Scientist: The target is a PRC-barrel domain-containing protein from Streptomyces, and the binder is a helical minibinder of 63 residues.

Target: MTAPRSDAPQRLTGLRVVDVHGTKVGTVQQVYRDDATNAPEWITVRTGLLGLKEPFVPLAGARRTGDELHVPHTRGTIRSAPRIDTTDHLDPSAETRLYDHYGIPRPGASGPG

Starting binder: HMSLPAILAYYFKEMEQFPARGSEEDNDNFLIYFIFYYRNGSPEDRKKALELYEEWKKKKAAQ

Modelled complex:
Amino acid sequence: MTAPRSDAPQRLTGLRVVDVHGTKVGTVQQVYRDDATNAPEWITVRTGLLGLKEPFVPLAGARRTGDELHVPHTRGTIRSAPRIDTTDHLDPSAETRLYDHYGIPRPGASGPG
Amino acid sequence: HMSLPAILAYYFKEMEQFPARGSEEDNDNFLIYFIFYYRNGSPEDRKKALELYEEWKKKKAAQ
């Protein structure tokens, strides 16, 4: 019917993930989006030939340059991320564990309004 | 040693620059910065971010 649209996932899939020191970590496999905004929030990274571990990496602090996605975390931190069993969405408790692991300030979750 | 408000101000400034260039790389970076700002900002910050995001989406959809 119509030509391909830019509403498909941004071209993060397939980018080479590079850690804070410039070390290759792996390749972006899946992109997880915020339900309210549809903006990309997390990725999974294929880190080996067998793809047995696909750690979640937050896009917070990341920056794309060419075919590389630079993240402000070490390869060791990424490879030791909490294991999250999911197929198509990331629940709030899993997000909390991931934010804690990466040392990222969580959104104003404290206190009832 | 940047505070959260300073980080948020930096990200908002960067988001404003990305729409002007419009490259695929800029689009990816815009969305990355947007979601961080949106989730970490005050209600007033979120409103500003959504307005910028809607402008950005209109620019992308329009020709």

What is the site like?

Colleague: It has a hydrophobic patch around L59 and A62, flanked by basic R63 and R64 and acidic D34, E41 and E95. The binder meets it mainly through helix 2. Every structure and outcome here is a computer prediction, with nothing measured at the bench.

Scientist: In binder helix 2, F34 rests against target T37 and A39. What does F34→Y do?

Colleague: It roughly ties with the start in silico and is not kept. Y34 finds no lasting partner, and contacts with target D34, L59 and R63 disappear, surprisingly at little cost.

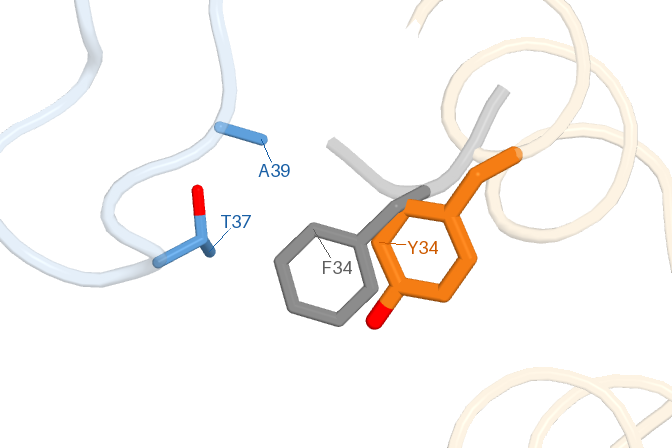
F34→Y is shown with the old side chain gray, the new one orange, and target T37 and A39 blue. Here and below, any dashes link polar atoms that lie close in one sampled model; the text counts only contacts that most of the models share.

Scientist: Binder E25, in the same helix, touches target R64 and T65 and hydrogen-bonds to the G66 backbone. What about E25→N?

Colleague: The mutant underperforms the start, with no reliable placement on the target. Asparagine may be too short to reach G66, and it lacks the negative charge that could suit R64.

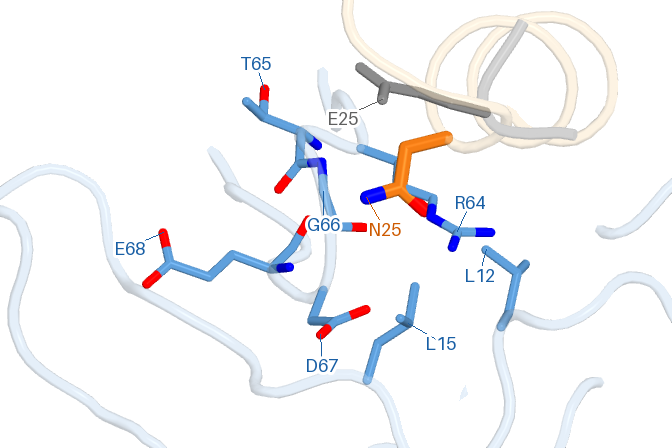
E25→N is overlaid on the earlier pose near target R64, T65 and G66.

Scientist: A turn along, binder N29 lies against target R63 and R64, hydrogen-bonding to the latter's backbone. How does N29→W fare?

Colleague: It underperforms the start in silico. The binder's position becomes uncertain, probably because a bulky indole cannot fit where the small amide meets the target strand.

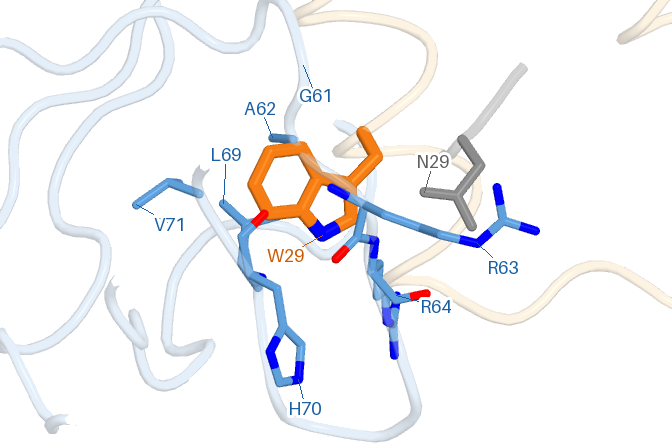
N29→W is superimposed on the earlier pose beside target R63 and R64.

Scientist: Binder K13, in helix 1, has no regular target partner, while Y53, in helix 3, touches target T37 and hydrogen-bonds to its backbone. What of K13→Y with Y53→L?

Colleague: Together they underperform the start, and no clear complex emerges. Leucine cannot make that hydrogen bond, but either replacement could be responsible.

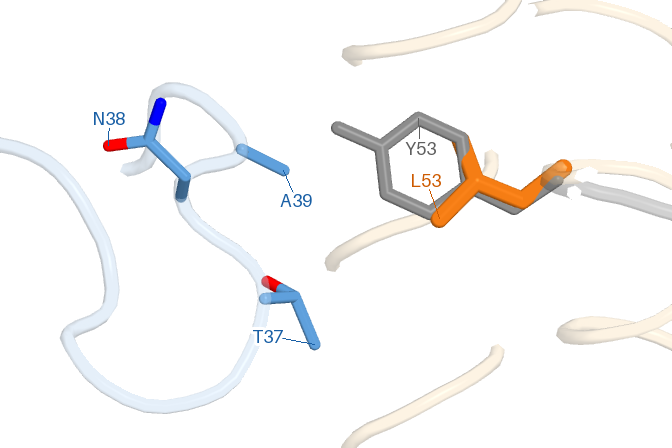
Y53→L appears with target T37, N38 and A39.

Scientist: Back at the binder's contact with the target R64 backbone, what does N29→Y give?

Colleague: A mutant that underperforms the start and has no dependable pose. Tyrosine can hydrogen-bond, but its hydroxyl probably lies too far out to replace the amide.

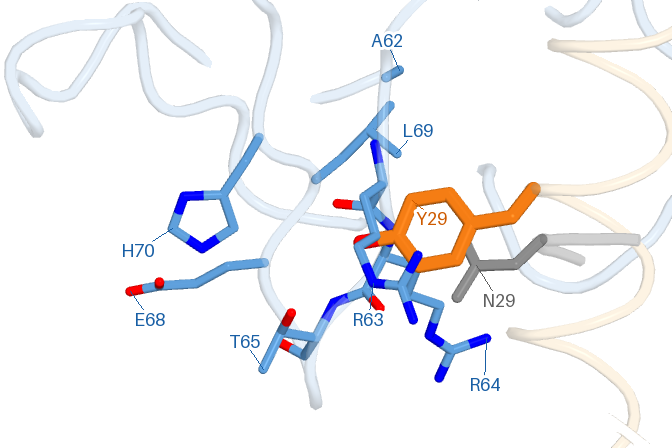
N29→Y is laid over the earlier pose near target R63, R64 and T65.

Scientist: Binder R39, in helix 2, forms salt bridges with target D34, E41 and E95 and touches P107. Suppose R39→M accompanies F34→Y, the replacement beside target T37 and A39?

Colleague: The pair underperforms the start in silico, leaving the docking unresolved. Since F34→Y alone is about neutral, losing the salt bridges is the likely cause.

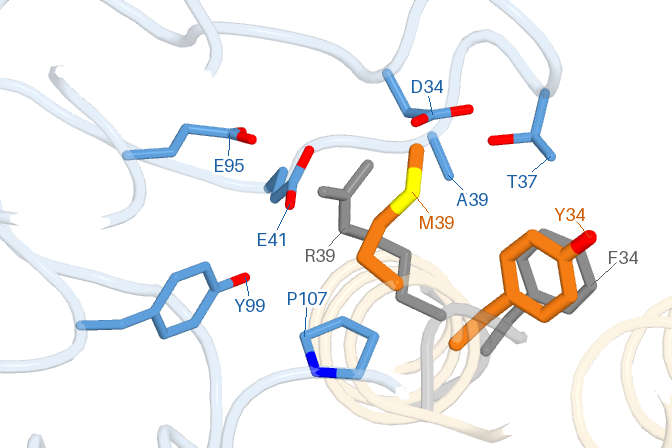
R39→M and F34→Y are overlaid on the earlier pose near target D34, T37, E41 and E95.

Scientist: And N29→D, at the binder position touching target R63 and R64?

Colleague: It underperforms the start, without a convincing pose. Despite its similar size and the nearby arginines, aspartate lacks the amide hydrogen-bond donor that the target backbone may need.

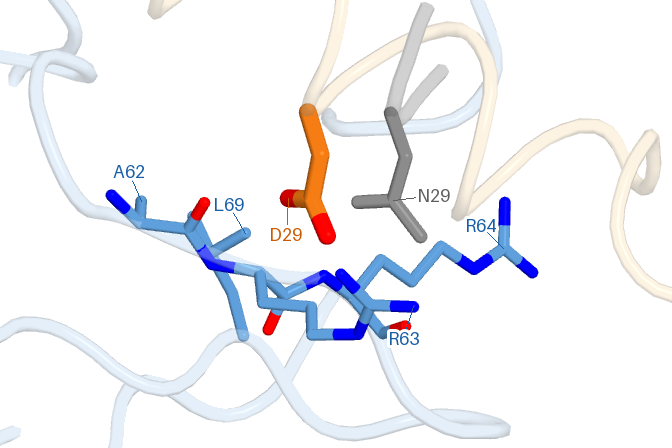
N29→D is set on the earlier pose beside target R63 and R64.

Scientist: Binder I32, midway along helix 2, sits on target L59 and A62. What happens with I32→F?

Colleague: In silico it underperforms the start. No arrangement is trustworthy, perhaps because this patch has too little room for a ring.

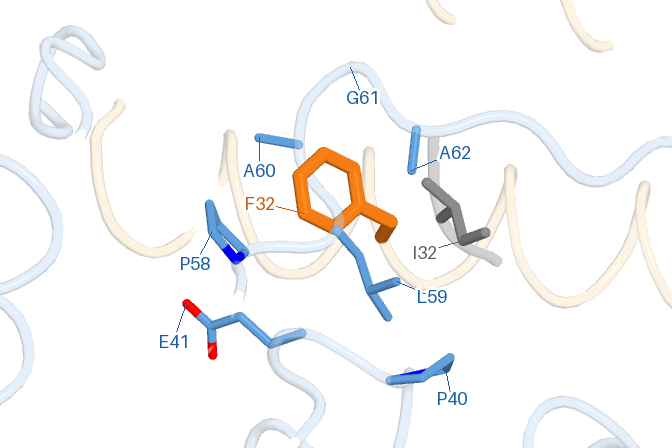
I32→F is superimposed on the earlier pose near target L59, A60 and A62.

Scientist: How about E25→Q with R39→S, changing the binder's contacts with target G66 and the acidic cluster?

Colleague: This mutant underperforms the start and cannot be placed reliably. Serine cannot form arginine's salt bridges, a plausible cause, although neutralizing binder E25 may also matter.

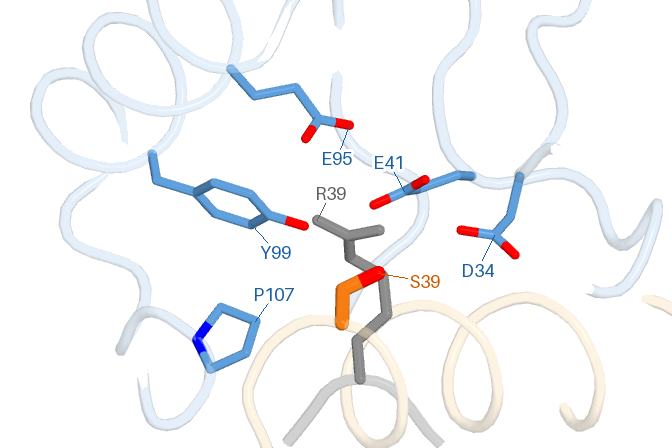
R39→S is overlaid on the earlier pose near target D34, E41 and E95.

Scientist: Binder I35, in helix 2, touches target D34, A39 and E41. What does I35→F do?

Colleague: It comes out about level, so the start remains the best design so far. F35 keeps those partners. Binder helix 3 gains contacts with target P4 and R5 while helix 2 loses some with P40, A62 and A39, so the changes may cancel.

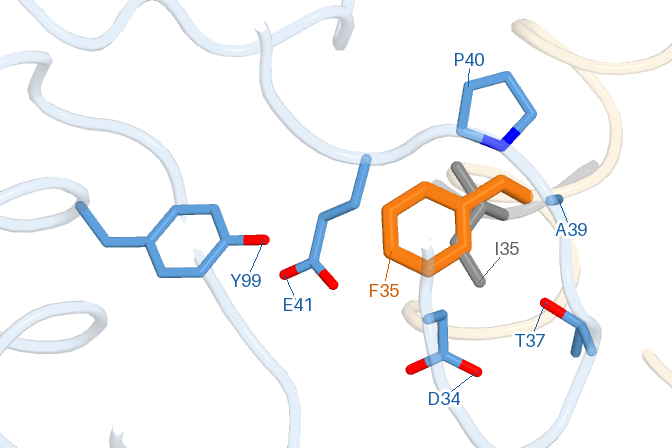
I35→F is shown among target D34, A39 and E41.

Scientist: What about I35→E at that same spot, together with N40→Y? Binder N40, also in helix 2, only grazes target P105, R106 and P107.

Colleague: The pair outperforms the start by a wide margin in silico and is carried forward. Y40 lies against target P105 and P107 and hydrogen-bonds to the P105 backbone. E35 hydrogen-bonds to target T37, though it sits near the like charges of D34 and E41, and binder R39 loses its bridge to target E95. Aromatic rings pack well on prolines, which may explain the gain, but neither replacement is isolated.

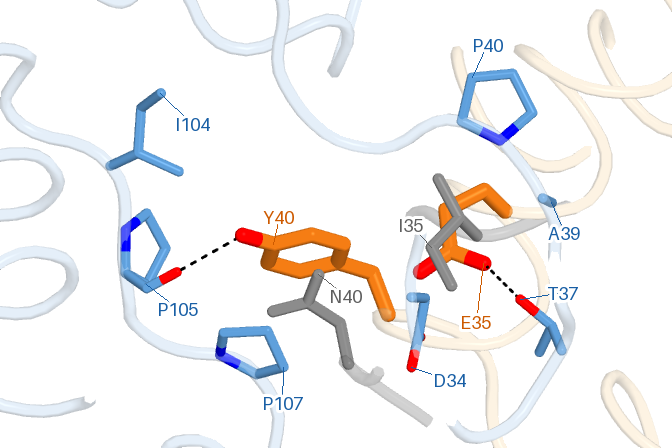
I35→E and N40→Y appear with target D34, T37, P105 and P107.

Scientist: Suppose Y40→N reverts that proline-facing binder residue, alongside W56→F in helix 3, where tryptophan has no consistent target contact?

Colleague: That underperforms the best design so far. N40 only brushes the proline loop, and F56 finds no stable partner. This suggests Y40 matters, though replacing W56 could affect the binder's fold.

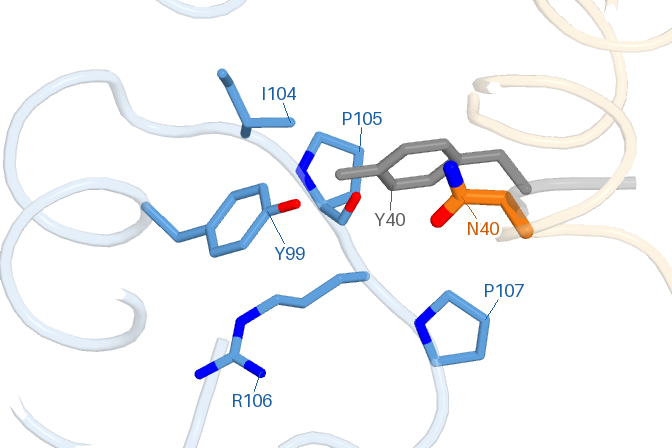
Y40→N is shown beside target P105, R106 and P107.

Scientist: In binder helix 2, Y33 hydrogen-bonds to target R63, and E35 to target T37. What follows from Y33→I with E35→R?

Colleague: The mutant heavily underperforms the best design so far, with no credible pose. Isoleucine cannot supply tyrosine's hydrogen bond, and the new arginine might crowd or repel binder R39 despite the target's acids. Their effects cannot be separated.

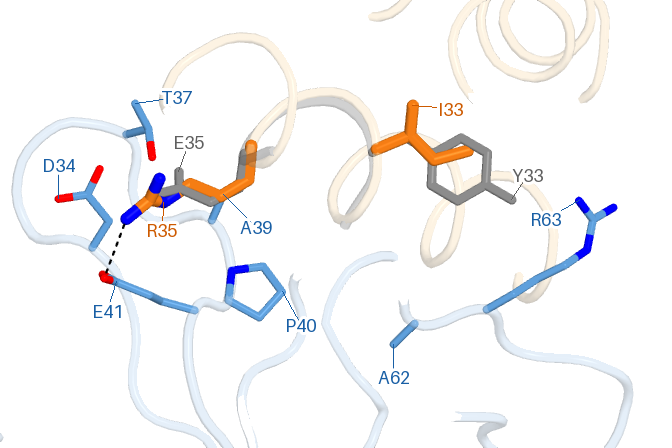
Y33→I and E35→R appear near target D34, T37, E41 and R63.

Scientist: Binder P19, in helix 1, makes no sustained contact with the target. What about P19→K?

Colleague: It far outperforms the best design so far in silico and is kept, joining E35 and Y40. K19 has no regular partner either, and binder Y53 loses its hydrogen bond to target T37, so contacts do not explain the gain. Removing proline might let the local backbone settle more favorably.

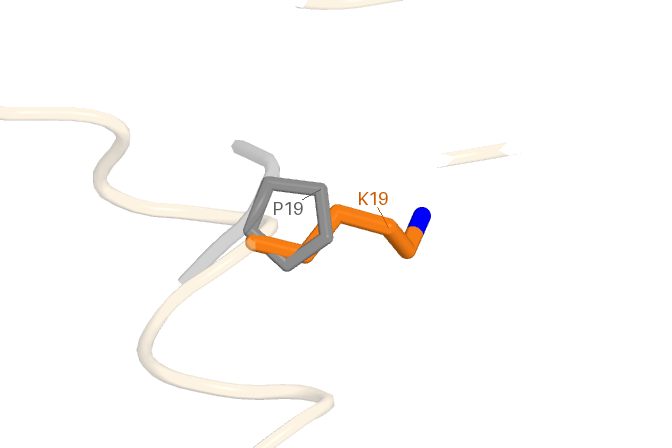
P19→K is shown with no target residue close enough to draw.

Scientist: Binder E25 still reaches target G66, and I32 now touches target L12, L59 and A62. How do E25→D and I32→E fare together?

Colleague: They underperform the new best by a large margin, and the binder's placement is uncertain. A charge on the hydrophobic patch is probably costly, and the shorter aspartate may miss G66. Either could dominate.

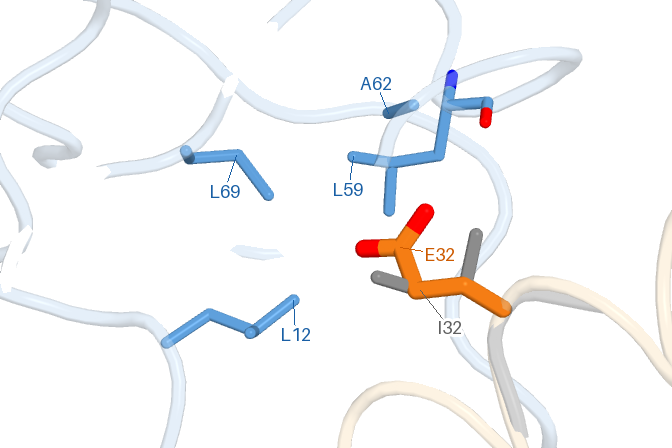
I32→E is laid over the earlier pose among target L12, L59, A62 and L69.

Scientist: What does Y33→G do alone, at the binder residue hydrogen-bonding to target R63?

Colleague: In silico it greatly underperforms the best design so far. G33 holds no contact, and binder I32 loses target L12, although helix 1 gains contacts with target G61, R63 and P105. Both the lost side chain and glycine's tendency to loosen helices may contribute.

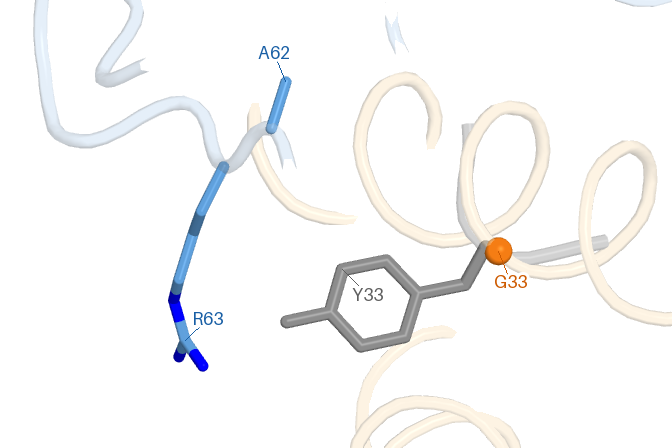
Y33→G is shown beside target A62 and R63.

Scientist: Which design is best overall?

Colleague: The one carrying P19→K, I35→E and N40→Y. It far outperforms the start in silico, with a confidently predicted interface.

Final binder: HMSLPAILAYYFKEMEQFKARGSEEDNDNFLIYFEFYYRYGSPEDRKKALELYEEWKKKKAAQ

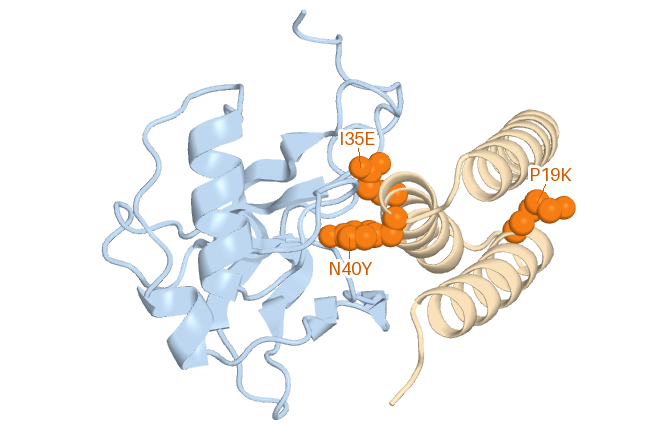
The final complex shows the target pale blue, the binder pale orange, and the side chains from P19→K, I35→E and N40→Y as orange spheres.

Scientist: So what does this target want from a binder?

Colleague: The predictions favor a helix whose chemistry changes along its length. Facing target R63 through G66, they favor a long acid at binder position 25, a small amide at 29 and tyrosine at 33, with binder E14 and D28 supplying salt bridges. The hydrophobic patch suits an aliphatic residue like binder I32, and the acidic cluster suits binder R39. Binder E35 and Y40 are favored as a pair, reaching target T37 and the proline loop. Away from the interface, lysine is preferred to proline at binder position 19.

The predictions argue against rings or aspartate at binder position 29, asparagine at 25, phenylalanine at 32 and glycine at 33. Charging position 32 or neutralizing 39 also looks unfavorable, though that evidence comes only from paired replacements.